A binder for this site on bacterial orotate phosphoribosyltransferase, an enzyme of pyrimidine biosynthesis, faced a mixed chemical problem. The surface was largely helical, with lysine and arginine side chains close to an aspartate, and small nonpolar groups among polar ones. Covering such a surface displaces water from groups that then need new partners. No experimental measurements went into this work, so the structures and binding effects are all computed predictions.

The target sequence was: MQNERQKLFELLFERSFLYRPEGFRLASGKISPYYLDCKKTTLCAEALPLIGKLMWQEVKNFTPEAVGGLTLGADPLVSAVCFQAGLEGTPLEGFIVRKEAKGHGTQNFIEGAVKKGMKAVILEDVVTTGGSSLKAVSRARDAGLEVLAVVALVDREEGGLEAIKAQGLSLISLFTINEFLDRLNG

The starting nanobody was: QVQLQESGGGLVQPGGSLRLSCAASGLTRDILFMSWYRQAPGKERELVATTDSNSGGPQYADSVKGRFTISRDNAKNTVSLQMNSLKPEDTAVYYCNLIEDGADDVDRYWGQGTQVTVSS

Here is the predicted structure of the unmutated complex.
Amino acid sequence: MQNERQKLFELLFERSFLYRPEGFRLASGKISPYYLDCKKTTLCAEALPLIGKLMWQEVKNFTPEAVGGLTLGADPLVSAVCFQAGLEGTPLEGFIVRKEAKGHGTQNFIEGAVKKGMKAVILEDVVTTGGSSLKAVSRARDAGLEVLAVVALVDREEGGLEAIKAQGLSLISLFTINEFLDRLNG
Amino acid sequence: QVQLQESGGGLVQPGGSLRLSCAASGLTRDILFMSWYRQAPGKERELVATTDSNSGGPQYADSVKGRFTISRDNAKNTVSLQMNSLKPEDTAVYYCNLIEDGADDVDRYWGQGTQVTVSS
Repeated sequence: MQNERQKLFELLFERSFLYRPEGFRLASGKISPYYLDCKKTTLCAEALPLIGKLMWQEVKNFTPEAVGGLTLGADPLVSAVCFQAGLEGTPLEGFIVRKEAKGHGTQNFIEGAVKKGMKAVILEDVVTTGGSSLKAVSRARDAGLEVLAVVALVDREEGGLEAIKAQGLSLISLFTINEFLDRLNG
Repeated sequence: QVQLQESGGGLVQPGGSLRLSCAASGLTRDILFMSWYRQAPGKERELVATTDSNSGGPQYADSVKGRFTISRDNAKNTVSLQMNSLKPEDTAVYYCNLIEDGADDVDRYWGQGTQVTVSS
């Protein structure tokens, strides 16, 4: 676990973490000297088994019946976690939350075979202000799911924890932005 | 542009009741959450209550549980806060907060605030 966690961290640092003193314009409009594109790692064959093992270890503590999250960041995470649960013989349904409805009705934001009343954990690649997490939570609840927690690869510590807590949920992250900043200086 | 119109604040004696209301206009997407926050003099803004359309029930700050009730009228895009058994500690400016679905993120909106004063 510690060795696997460190290996995943190094892959994220090498493949997904970018530093530029002049800064990056984020989707929020703010300027940051660093940027995380976790998809460079979450779509990587070397990283996926590590992601599945490490995220499943956190997710399983909530005894969920389903895992899902907002497309596209969550998609490889959902697959990796479901794969790991499947290897252990644990039933688990995966779902994807669309950004736009595919039609009418409450489940028209949801891809997958989840049913009303299922207990779910929301997966995220990066939590910043918590906006994508809040979308996923709201859409999952509209579909009748009981959301237990949000589990993320990286928390950028930009208010997401507070936003998620305000909705009565825990946020568990494998890594924080400070670990990347420490590695950069070290 | 989304605008939030708050009403119902005022002066009340300890043990009294008030009902705050907040109506949203200018929405172009779904409302994900509506909430009430408050800020007392010299203190940071704190969550009082929040609700969504289909949650397992609203969430409340511990200091108001059992005394305050949040409710939402989806047809009118209105959130209300029924405040019973008011205490001097409830004195604050109360702010309506709305989180709207956005294209890439969420959009967050705040009302101008309404003063609640609990004083004998």

Residues are numbered sequentially along each chain, without an antibody numbering scheme. Each round mutated the reference, meaning the best design up to that point.

## Round 1: S53R

The binder's Ser53, in CDR2, was hydrogen bonded to the target's Asp142. With S53R, predicted affinity increased, and this variant became the reference. The arginine formed a salt bridge with Asp142, while the binder's Gln59 came to rest against the target's Gln167. In this pose, the new charge pair probably outweighed the cost of approaching the target's positively charged Arg139.

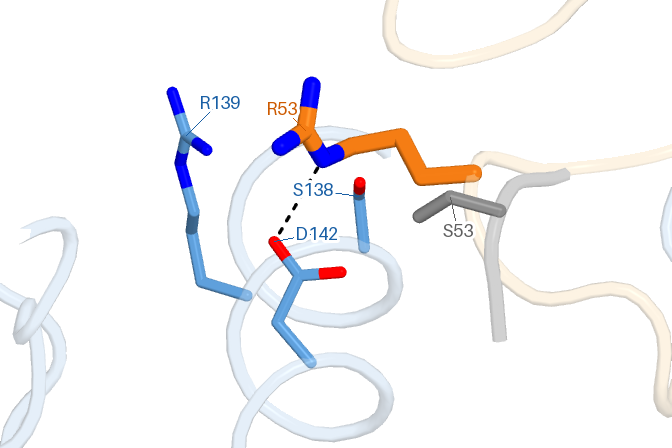
S53R is shown near target Ser138, Arg139 and Asp142, with the old side chain gray, the new one orange and target residues blue. Only one of the repeated predictions is pictured each time, with dashes for its possible hydrogen bonds; only those that persist from model to model count as bonds in the text.

## Round 2: N54D/Q59E

N54D/Q59E turned two CDR2 amides into acids. Asn54 had been hydrogen bonded to the target's Asp142, and Gln59 lay against its Gln167 and Gly168. The pair was predicted to be severely damaging and was dropped. No reliable binding arrangement emerged. Repulsion between the new Asp54 and Asp142 is a plausible cause, but Glu59 may have contributed too.

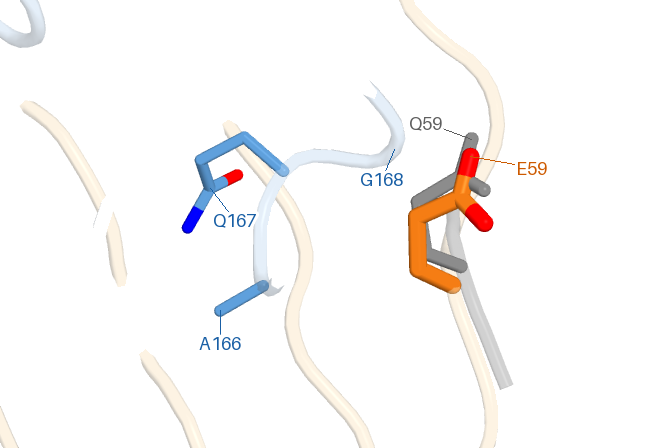
Q59E is shown beside target Ala166, Gln167 and Gly168.

## Round 3: F33L/A103E

In CDR1, Phe33 packed against the target's Leu134, Ser138 and Gln167, whereas Ala103 in CDR3 only grazed its Lys99 and Lys135. F33L/A103E was far inferior by the score, so the reference stood. The nanobody could not be placed with confidence. Leucine lacks the broad, flat face of phenylalanine and may have covered that patch poorly, although the added glutamate could not be excluded as a cause.

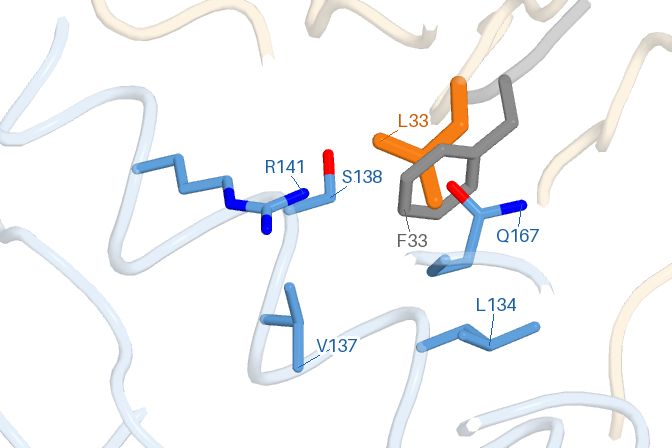
F33L is shown with target Leu134, Val137, Ser138, Arg141 and Gln167.

## Round 4: F33A/D101I

F33A/D101I removed the same aromatic ring along with the CDR3 carboxylate of Asp101, which formed salt bridges to the target's Lys135 and Arg139. Predicted affinity decreased sharply, and neither mutation was kept. Again there was no trustworthy pose. Alanine would leave a gap where the ring had been, and isoleucine cannot compensate positive charge, so either loss might have been enough.

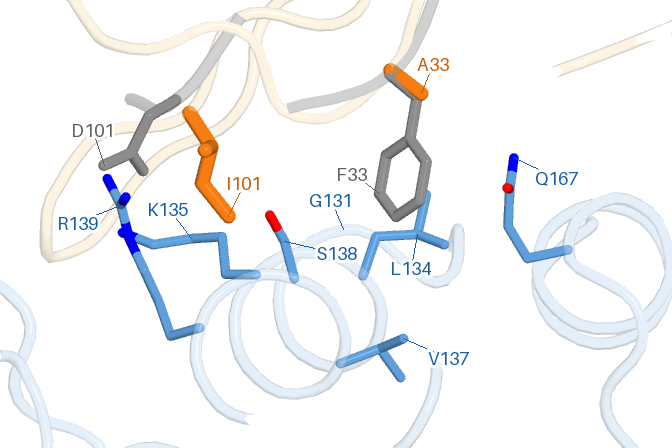
F33A/D101I is laid onto the earlier design's pose, with target residues including Leu134, Lys135, Ser138, Arg139 and Gln167.

## Round 5: D52T/G102A

Before D52T/G102A, Asp52 in CDR2 formed a salt bridge with the target's Arg141, and Gly102 in CDR3 made a backbone hydrogen bond to its Lys135. The predicted effect was strongly positive, and both mutations joined Arg53 in the new reference.

Thr52 packed against Ser138 and Arg141 and hydrogen bonded to Asp142, while Ala102 kept the backbone bond. The whole pose also shifted. The binder's Leu32 gained a backbone hydrogen bond to Ser138, Phe33 reached Val137, and framework Tyr37 bonded to the backbone of Ala166. In exchange, the binder lost the Arg29 salt bridge to Glu100, the packing of Leu47 on Ala166, and the side-chain bond from Asn54 to Asp142.

Threonine may have suited a spot between opposite target charges better than aspartate, which would attract one and repel the other. Alanine may also have stiffened CDR3. Neither mutation was tested alone, so the gain belongs to the pair.

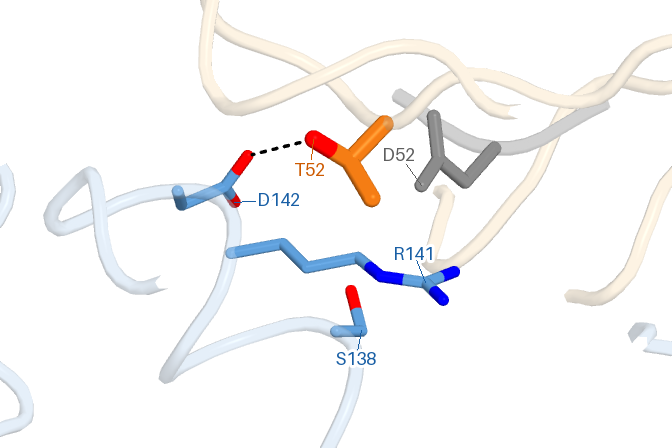
D52T is shown with target Ser138, Arg141 and Asp142.

## Round 6: N54S

Asn54 now rested against the target's Asp142 and made a backbone hydrogen bond with it. N54S was predicted to be tolerated, without an advantage that would change the reference. Serine preserved both interactions, suggesting that the amide itself was dispensable in this pose.

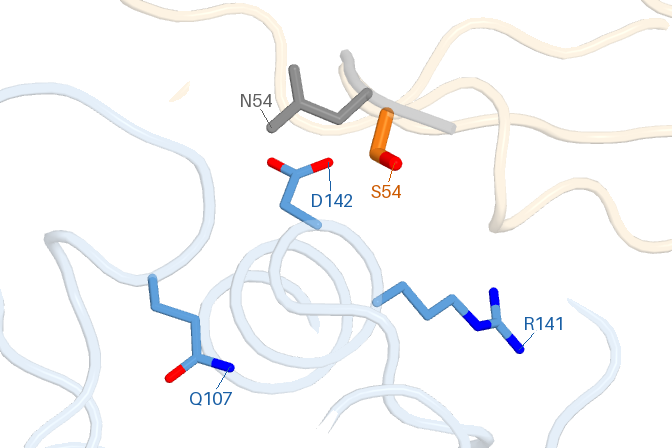
N54S is shown near target Gln107, Arg141 and Asp142.

## Round 7: I31V

I31V shortened a CDR1 side chain that had no persistent contact with the target. Predicted affinity was essentially unchanged, and Ile31 stayed. Valine did not engage the target either, so this conservative exchange probably had little to disturb.

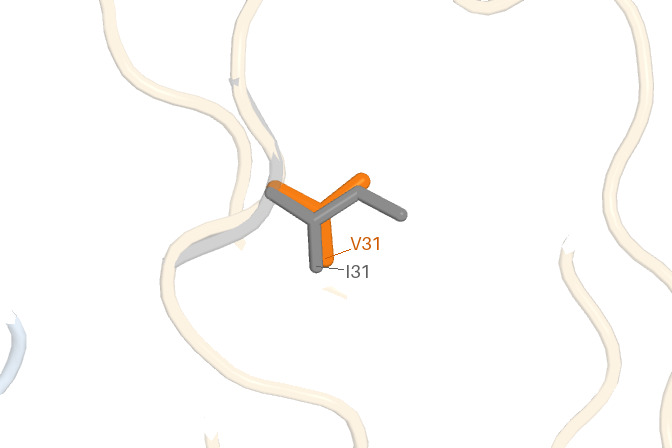
I31V is shown with no target residue close enough to be drawn.

## Round 8: R53K/D104E

R53K/D104E preserved the charge at both positions. Since the pose shift, Arg53 had only brushed the target's Asp142, and Asp104 in CDR3 was similarly marginal to its Ala27 and Lys135. The variant was level with the reference by the score and was not adopted. Both replacements remained just as loosely engaged, which likely made their exact shapes unimportant.

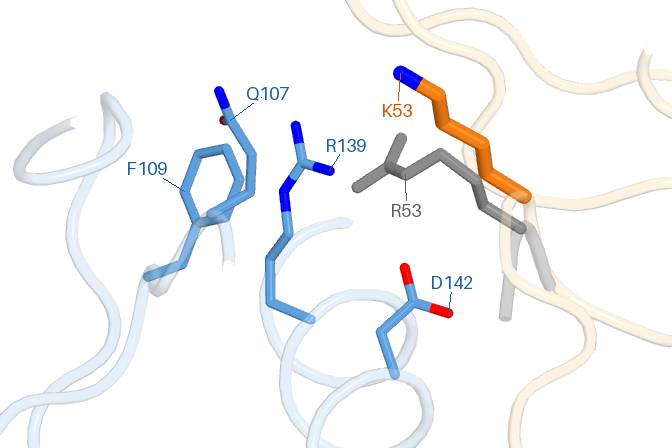
R53K is shown near target Gln107, Phe109, Arg139 and Asp142.

## Round 9: R53E

R53E reversed the charge of the binder side chain that skimmed the target's Asp142. The predicted effect was neutral, leaving Arg53 in place. Glutamate made equally faint contact, and the binder's Asn54 regained a hydrogen bond to Asp142. Whatever arginine had offered in the earlier pose, its charge apparently mattered little once the nanobody had moved.

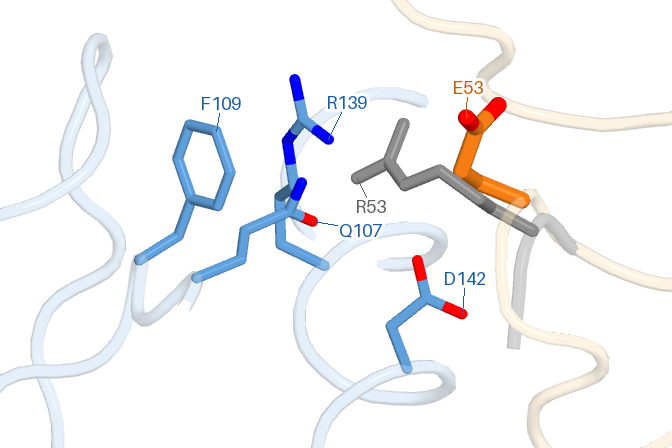
R53E is shown with target Gln107, Phe109, Arg139 and Asp142.

## Round 10: N54S/G56D

N54S/G56D combined serine at the binder position resting on Asp142 with a replacement for Gly56, a CDR2 residue at the fringe of the target's Arg141 and Asp142. Predicted binding hardly moved, and the reference was retained. Ser54 kept the existing contacts, while Asp56 formed a salt bridge with the target's Lys116. Such a peripheral pair probably gains little over leaving both charges in water.

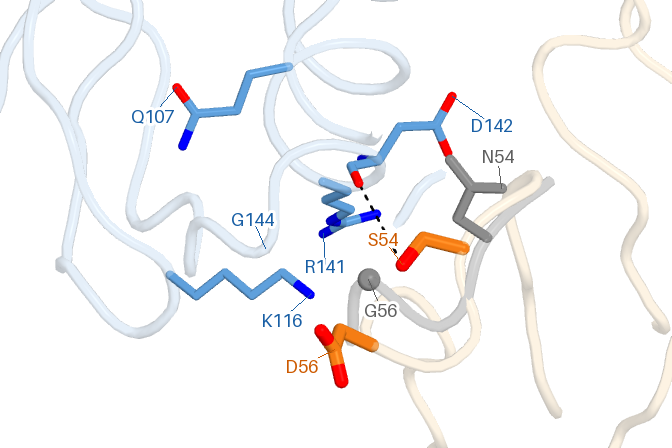
N54S/G56D is shown with target residues including Lys116, Arg141 and Asp142.

## Round 11: S35D

Ser35 of CDR1 was only just in contact with the target's Gln167. S35D was predicted to diminish binding greatly and was discarded. Asp35 did hydrogen bond to Gln167, as did the binder's Arg108, and Gln59 bonded to the target's Arg141. However, Phe33 lost its packing against Gln167. The added bonds may have been poor compensation for that loss and for partly burying a carboxylate beside a neutral partner.

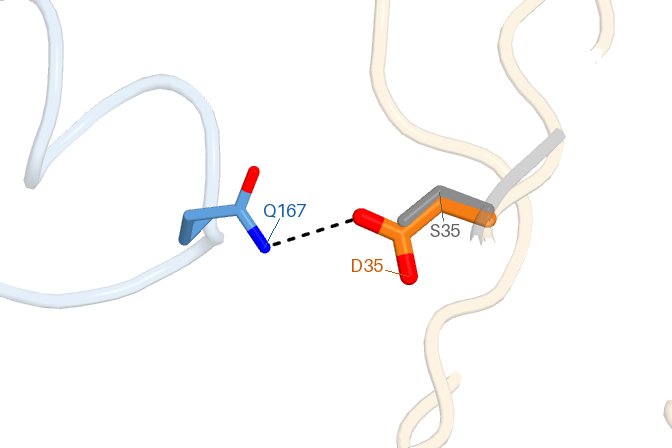
S35D is shown beside target Gln167.

## Round 12: F33W

F33W enlarged the binder ring that lay across the target's Leu134, Val137, Ser138 and Gln167. Predicted affinity decreased, so phenylalanine stayed. Tryptophan hydrogen bonded to the Leu134 backbone, packed against the other three residues, and extended to Arg141 and Leu169. The binder's Ser35 and Gln59 also gained hydrogen bonds, to Gln167 and Arg141 respectively.

These contacts do not explain the decline. Taken with the leucine and alanine variants, which both carried a second mutation, the result suggests a patch closely matched to phenylalanine in size and shape.

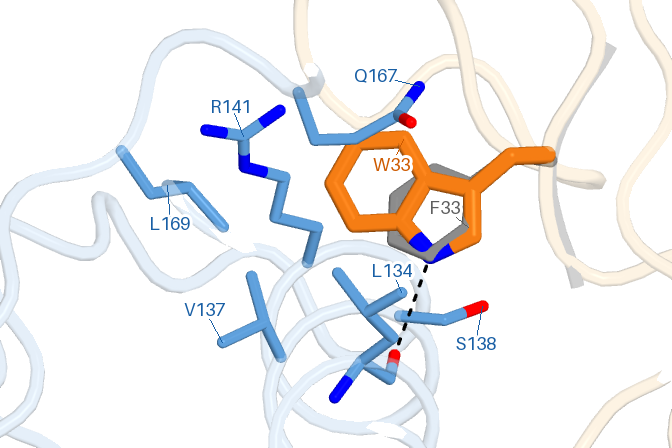
F33W is shown among target Leu134, Val137, Ser138, Arg141, Gln167 and Leu169.

## Round 13: A102Q

A102Q lengthened the CDR3 residue whose backbone bonded to the target's Lys135. It was predicted to be tolerated but offered no gain, and alanine was kept. Glutamine maintained the bond, as glycine and alanine had, so this contact appeared to depend on the main chain.

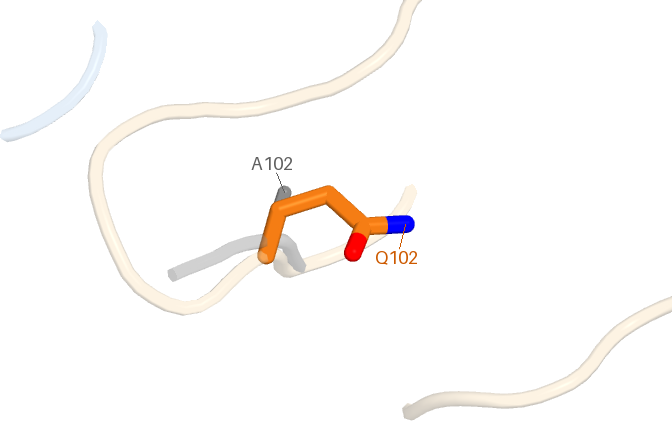
A102Q is shown with no target residue near enough to be drawn.

## Round 14: N97D

Asn97, at the base of CDR3, lightly touched the target's Gln167. The predicted effect of N97D was negative, and the reference held. Aspartate made the same faint contact, so the contacts give no direct explanation. As at binder position 35, a charge near Gln167 may have lost hydration without finding a countercharge.

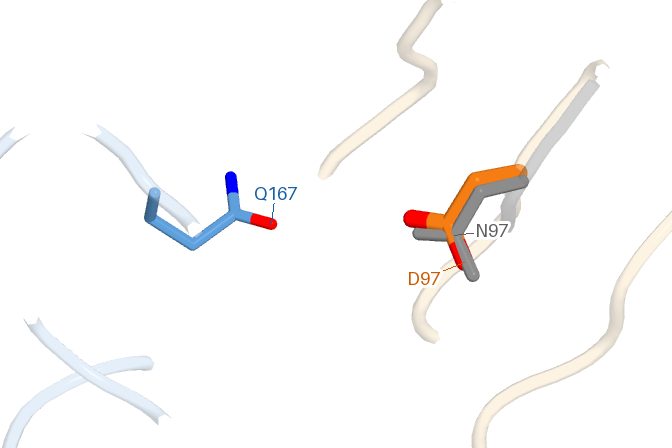
N97D is shown near target Gln167.

## Round 15: T50F

T50F put an aromatic ring in place of CDR2's Thr50, which was hydrogen bonded to the target's Gln167. This variant was far inferior by the score and was set aside. Phe50 packed on the target's Arg141, while Gln59 lost its own packing there and Asn54 gained a bond to the Asp142 backbone. The ring seems to have taken over an existing contact while depriving Gln167 of a polar partner.

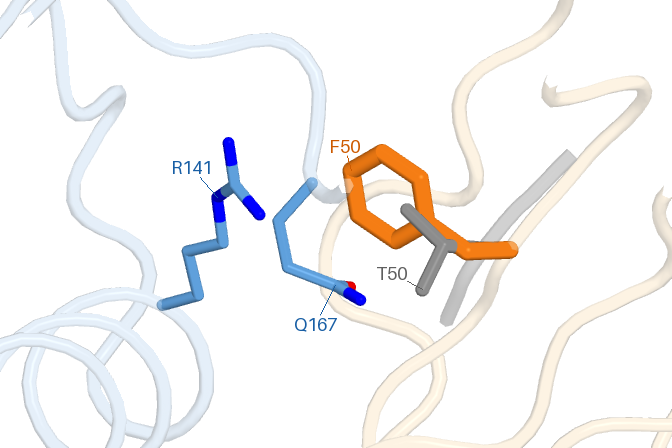
T50F is shown with target Arg141 and Gln167.

## What the target wants

The best design overall was that of round 5, carrying D52T/S53R/G102A. It had a confidently modelled interface and was far superior to the start by the score.

Its sequence was: QVQLQESGGGLVQPGGSLRLSCAASGLTRDILFMSWYRQAPGKERELVATTTRNSGGPQYADSVKGRFTISRDNAKNTVSLQMNSLKPEDTAVYYCNLIEDAADDVDRYWGQGTQVTVSS

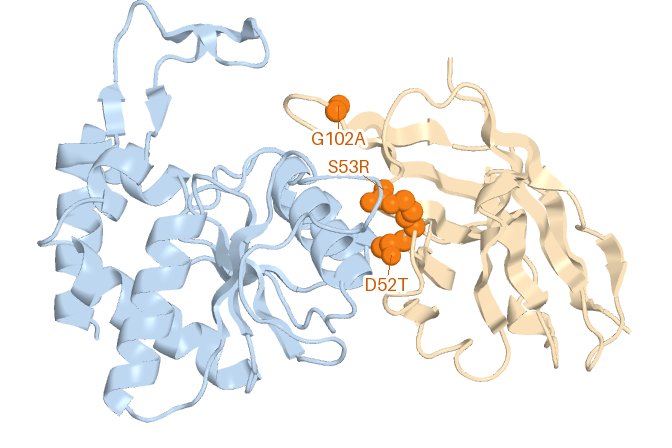
The final complex is shown with the target pale blue, the binder pale orange and side chains that differ from the start as orange spheres.

The predictions favored phenylalanine at binder position 33, covering the target's Leu134, Val137, Ser138 and Gln167. Around Gln167 they favored neutral polar residues, namely Thr50, Ser35 and Asn97, with Tyr37 supplying further hydrogen bonds. Threonine at position 52, together with alanine at 102, gave the preferred fit against the helix bearing Arg141 and Asp142.

Acidic binder residues sat well opposite the basic patch, with Asp30 pairing with Arg139 and Asp101 with both Lys135 and Arg139. The CDR3 backbone also held Lys135, flanked by Leu32 and Val106, though none of these contacts was tested in isolation. In the final pose, binder positions 31, 53, 54, 56, 102 and 104 accepted the substitutions tried.

The predictions argued against resizing Phe33, putting a bulky nonpolar group at position 50, introducing acids at 35 or 97, or making both 54 and 59 acidic. Extra contacts were not enough by themselves, and close fit with uncharged partners around Gln167 was favored over simply adding bonds.